Engineer: A phenylalanine at the very end of the target chain lies in the site this 91-residue minibinder covers. The target is a Cupin 2 conserved barrel domain-containing protein from Flavobacteriales.

Target sequence: MCVLTKLCEMNILDHISFSPDKPNVHYITKNERIRCFAVALGNGAVLKKHSTPVPATLIVLKGEINFAFSDREYVLRAYDTFEIPVDEIHEVFGITDQNLFLVTQQF

Starting binder: NSNFFLSNSPENQQAYEIMQKLKEMKKKGISPEKALELFIKDAKKFLKNHGFTEDSVLDFYSMFRYVFRKTVSEKMLEELRQRLEEILENQ

In silico complex, binder last:
């Protein structure tokens, strides 16, 4: 256990796990203007079909993901960025064993 | 899991529908004052599905603030916050 609880809170990896069965989500900042959260996907895990009602920016921190729309898809790897279009349905697949990406929604 | 971004769960679908209703009200030129009164009617149902928590209140509040961000006053936003807190306290 981390003796300095605040230091453990500053590292995303201390708050998430990589599972092939389901996404794991950790909020970094959440207020009336910004929602910034990390999503962890194991191999083949799926962030099932959804959309964002507000502008959002994604950055991959580790591994690779497939960001898929009905008519197009993008393979994104570490340090790739992606502007998520508002109200367009998509889903996200984890490609490697450990895939981590950060999403920031601006309200 | 109250993030509309994360899944097609029934609670996330509800949040999306509320957001689209707000966007439609703005598109039709409904005033922020009237929109607030219509929007607040969804609050208990939203909180029931997402939890009676400050986090869920923040989610619900943020939808309205975003859609009406260019026309809503600070006074109105404060009123909305207070009414949502009252609902939370009286659940």

Analyst: All the structures and binding changes here are computed predictions, not experimental observations. That phenylalanine is the target's F107. The binder reaches the site with its N-terminal loop, helix 1 and helix 3.

Engineer: Is the binder mutant R65L expected to bind less well than the start?

Analyst: Yes, weaker binding is expected. In helix 3, R65 forms a salt bridge with target E32, although it also sits near the like charge of target R33. Leucine still touches both but cannot pair with the glutamate, which may cost more than removing the repulsion gains. The start remains the best design so far.

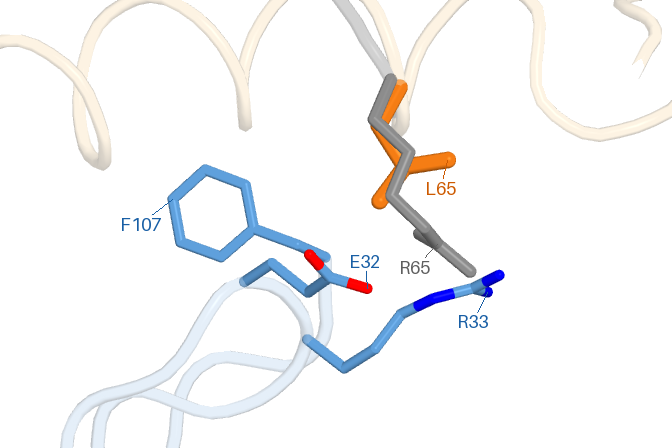
R65L, with the old side chain in gray, the new one in orange, and target E32, R33 and F107 in blue. Throughout, dashed lines are the polar contacts of just the one model drawn; a bond that most other predictions lack is treated as absent in the text.

Engineer: Is L6E predicted to make the binder stick better?

Analyst: No, predicted binding is worse. L6, in the N-terminal loop, rests against target V25, F37 and L47. Glutamate finds no lasting contact, and binder N3 loses its hold on target Y27 and F37. A charge probably suits this greasy patch poorly and unsettles the loop.

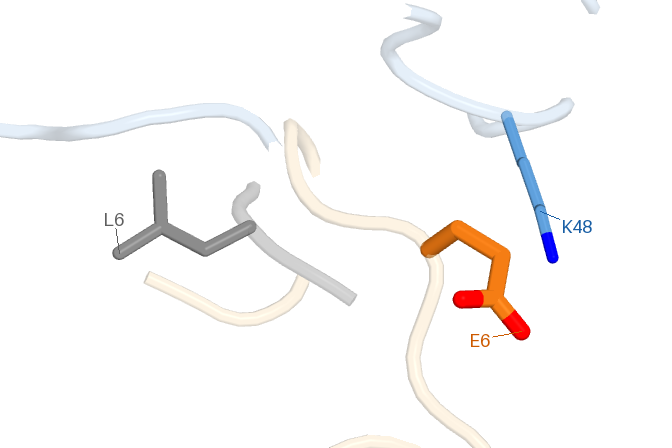
L6E near target K48, with the old binder laid onto the new pose.

Engineer: What's the verdict on K23S/Y66V?

Analyst: Unfavorable, with far weaker predicted binding. In helix 1, K23 hydrogen-bonds to the backbone of target P53 and pairs with target D87. In helix 3, Y66 lies against target V54, P55 and F107. The mutant cannot be placed reliably on the target, so its contacts are unknown. Both shorter side chains plausibly fall short of their partners, but the blame cannot be divided.

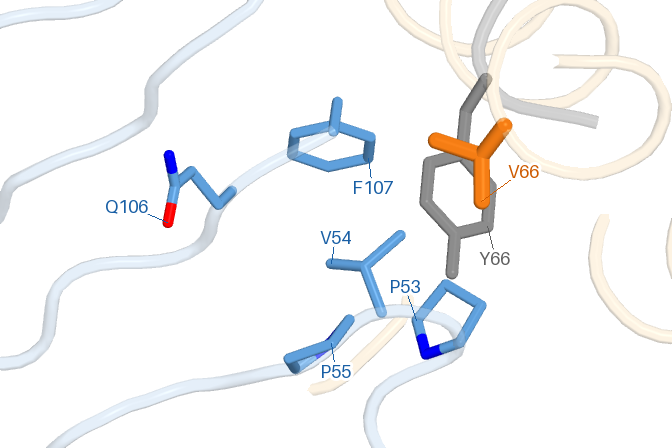
Y66V with target P53, V54, P55, Q106 and F107.

Engineer: Which better describes M76L in the predictions, a stronger binder than the best design so far or a weaker one?

Analyst: A stronger one, as modelled, so it is carried forward. Neither side chain at this helix 4 position keeps contact with the target. Elsewhere, binder S62 gains contact with target E32 and a hydrogen bond to its backbone, while binder L6 leaves target L47. The benefit may be indirect, through how the helices settle together.

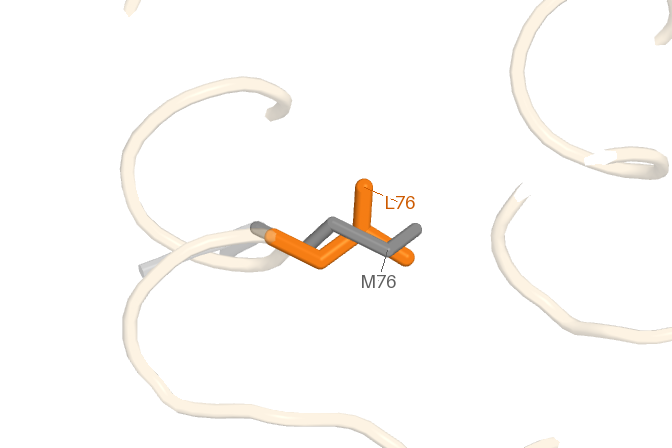
M76L, with no target residue close enough to be drawn.

Engineer: Is computed binding lower or higher after R65Y?

Analyst: Far lower, in the prediction. R65 now lies against target R33. Tyrosine keeps that contact, hydrogen-bonds to R33 and reaches target F107. However, binder Y16 loses its hydrogen bond to target S51 and its contact with target P53, and binder S62 no longer nestles against target E32. The ring may gain locally while disturbing the wider fit.

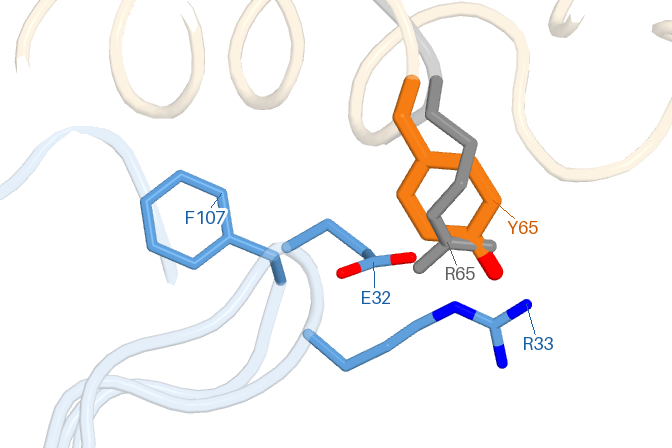
R65Y with target E32, R33 and F107.

Engineer: Is Y16A/Y61H expected to bind less well than the best design so far?

Analyst: Yes, weaker binding is predicted. Y16, in helix 1, hydrogen-bonds to target S51 and D87 and leans on target P53, and alanine keeps none of this. In helix 3, Y61 rests on target E32, which histidine only grazes. Either loss could matter.

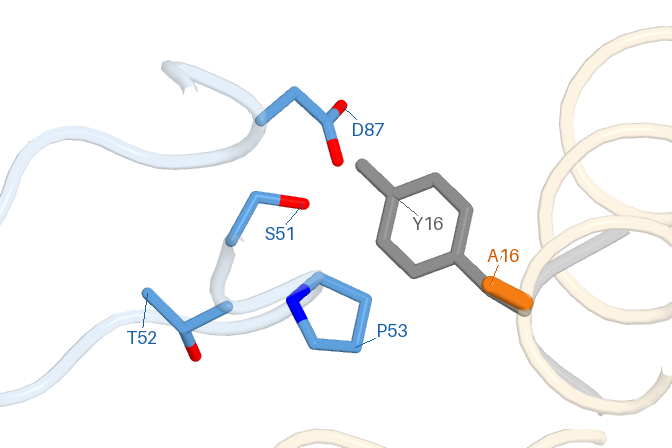
Y16A with target S51, T52, P53 and D87.

Engineer: Does S7D improve the binder's modelled grip?

Analyst: No, predicted binding stays roughly where it is. This loop serine only brushes target K49 and H50, and aspartate is similarly loose beside those and target K48, forming no salt bridge. Target E32 gains contact with binder R65 and loses it with binder S62. The best design so far still carries only M76L.

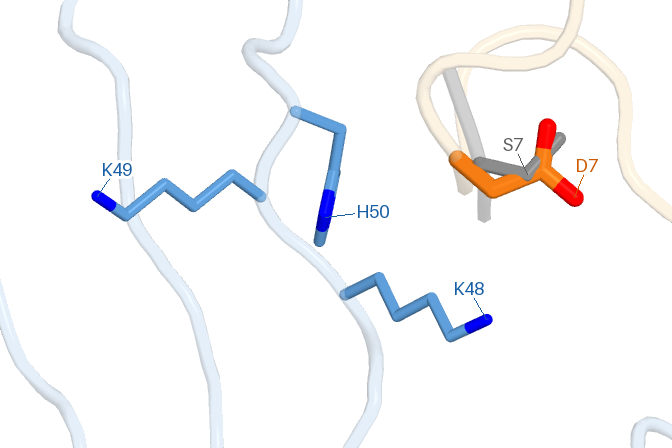
S7D with target K48, K49 and H50.

Engineer: What's the verdict on D55E?

Analyst: Unfavorable, with weaker binding predicted. D55, in helix 3, hardly reaches target K30, while the longer glutamate forms a salt bridge with it. Binder R65 also pairs with target E32. But binder S62 loses its hydrogen bonds to the target's E32 backbone and R35, so the added ion pairs may come at the price of a better arrangement nearby.

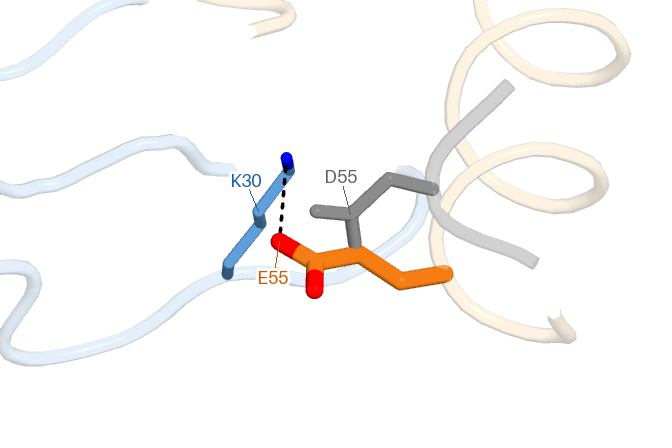
D55E with target K30.

Engineer: Is the S7D/N12S mutant predicted to be a stronger or a weaker binder than the best design so far?

Analyst: Stronger, by prediction, and both mutations are carried forward with M76L. Position 7 skims target K49 and H50 before and after, and position 12, in helix 1, has no stable target contact either way. Since S7D alone is neutral, N12S seems to matter, by itself or in combination. The contacts don't explain why.

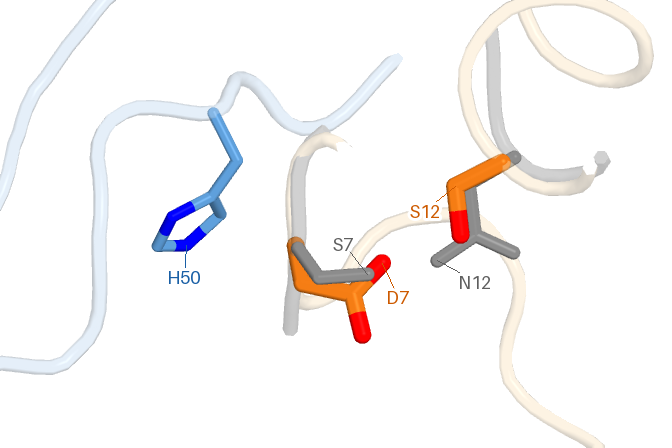
S7D/N12S with target H50.

Engineer: Is predicted binding lower or higher after L6F/N8F?

Analyst: Lower, as computed. F6 keeps leucine's contacts with target V25 and F37 and adds target Y27. Binder N8 only grazes target K48 and K49, whereas F8 settles against target L47 and H50. Those gains don't explain the decline, though fitting two more rings may strain the loop.

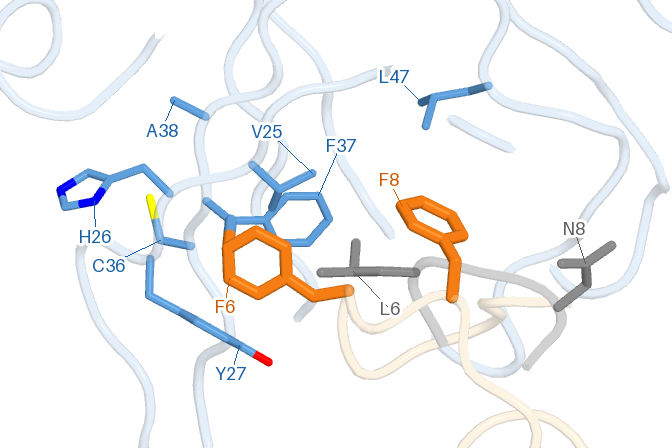
L6F/N8F with target residues including V25, Y27, F37 and L47, the old binder laid onto the new pose.

Engineer: Is L6F/K23E expected to bind less well than the best design so far?

Analyst: Yes, much weaker binding is expected. Here F6 keeps target F37 but trades V25 for the target's L47, H50 and V103. E23 loses all of lysine's contacts with target P53 and D87. Glutamate cannot donate the hydrogen bond to the backbone and would repel D87, making it a likely culprit, although no mutant isolates it.

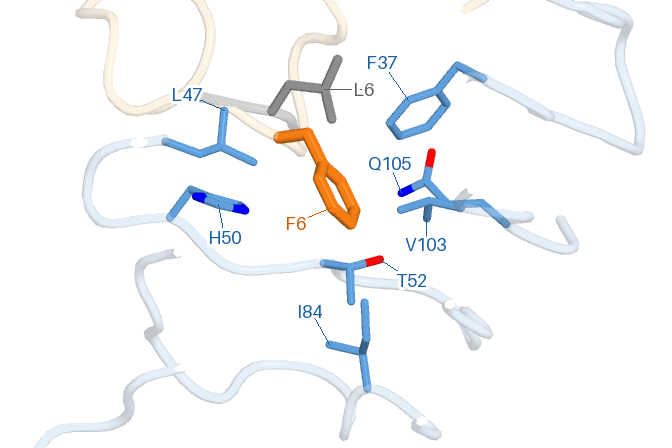
L6F with target residues including F37, L47, H50 and V103.

Engineer: Is F5V/L6W predicted to make the binder stick better?

Analyst: No, it makes predicted binding far worse. In the loop, F5 lies against target P53 and F107, while valine merely brushes target H50 and S51. W6 keeps target F37 and swaps V25 for the target's L47 and H50, and binder F4 moves onto target P53. Shrinking one side chain while enlarging its neighbor seems to reseat the loop less favorably.

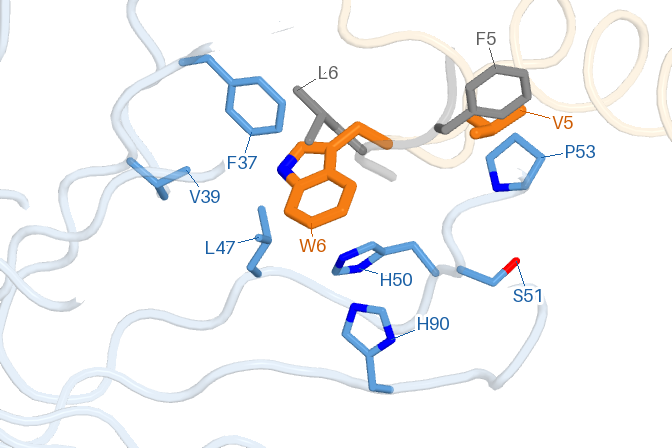
F5V/L6W with target residues including F37, L47, H50, S51 and P53.

Engineer: What's the verdict on M19H?

Analyst: Strongly unfavorable, with much weaker modelled binding. Both side chains touch target P53 from helix 1. But binder Y16, a turn away, loses that proline and its hydrogen bonds to target S51 and D87. A rigid, polar ring may displace the tyrosine where flexible methionine accommodates it.

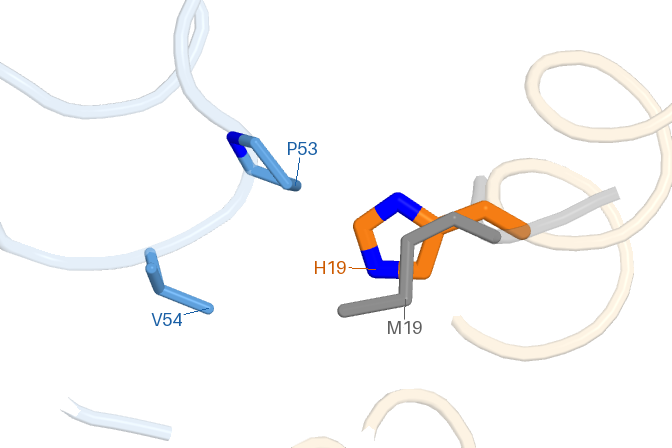
M19H with target P53 and V54.

Engineer: Which describes L6M as modelled, a stronger binder or a weaker one?

Analyst: Neither, as it is predicted to bind about equally. Methionine keeps leucine's contacts with target V25 and F37 and also reaches target L47. The patch appears to accept another hydrophobic side chain of similar size. Leucine stays.

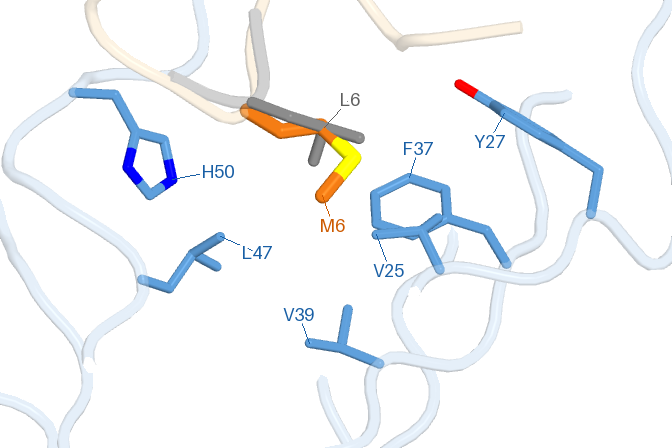
L6M with target residues including V25, F37 and L47.

Engineer: Is computed binding lower or higher after F5L/S62A?

Analyst: Lower, according to the prediction. Position 5 leaves target P53 and F107 for the target's F37, H50, T52, V103 and Q105, and its backbone hydrogen-bonds to H50. In helix 3, A62 still touches target E32 and F107 but lacks the hydroxyl that bonds to the target's E32 backbone and R35. The shifted loop, the missing bonds or both could be responsible.

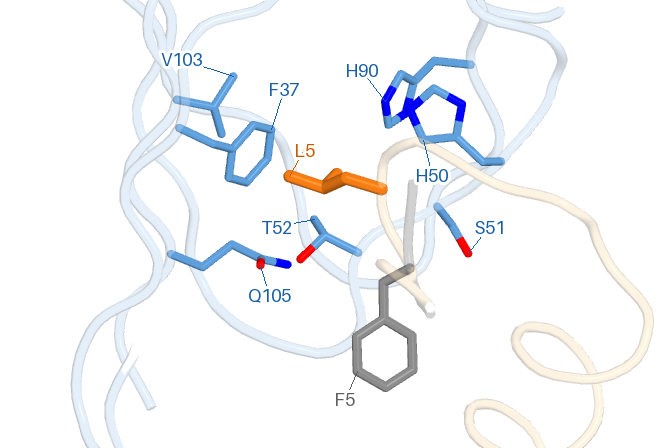
F5L with target residues including F37, H50, T52, V103 and Q105.

Engineer: Is S62I expected to bind less well than the best design so far?

Analyst: Yes, far weaker binding is predicted. Isoleucine also touches target E32 and F107 without serine's hydrogen bonds. Binder R65 bonds to the E32 backbone instead, and binder Y66 slips off target P55. This single mutation suggests that the spot needs a hydroxyl, a small side chain or both.

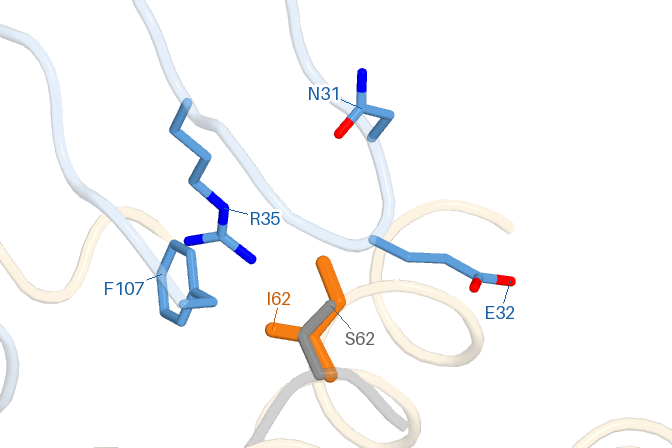
S62I with target N31, E32, R35 and F107.

Engineer: Which design ranks highest overall?

Analyst: The S7D/N12S/M76L mutant, which is predicted to bind far better than the start, with a confidently modelled interface.

Its sequence: NSNFFLDNSPESQQAYEIMQKLKEMKKKGISPEKALELFIKDAKKFLKNHGFTEDSVLDFYSMFRYVFRKTVSEKLLEELRQRLEEILENQ

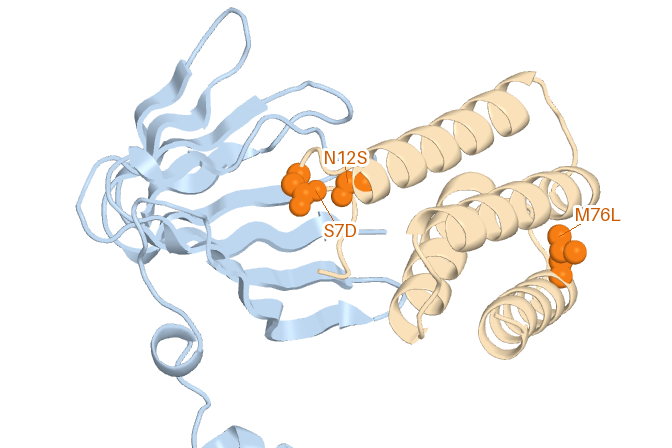
The whole final complex, with the target in pale blue, the binder in pale orange and the side chains of S7D/N12S/M76L as orange spheres.

Engineer: What does this target want from a binder?

Analyst: Around target P53, the predictions favor a helix 1 with tyrosine at 16 for ring contact and hydrogen bonds, flexible methionine at 19, and lysine at 23 to pair with target D87. In the binder's loop, they favor phenylalanine at 5, though it changes only alongside other mutations, and leucine or methionine at 6 against target V25 and F37.

In helix 3, they favor a small, hydrogen-bonding serine at 62, arginine over leucine or tyrosine at 65, and tyrosine at 66 against target V54, P55 and F107. Binder D59 pairs with target K30 and R35, but no mutant tests it.

They argue against a negative charge at binder position 6 and probably 23, histidine at 19, a longer acid at 55, bulk at 62 and extra rings in the loop. Added contacts often accompany weaker predicted binding, especially when binder Y16 or S62 loses hydrogen bonds. The favored mutations lie at the edge of the interface or away from it, and leave its main side chains unchanged.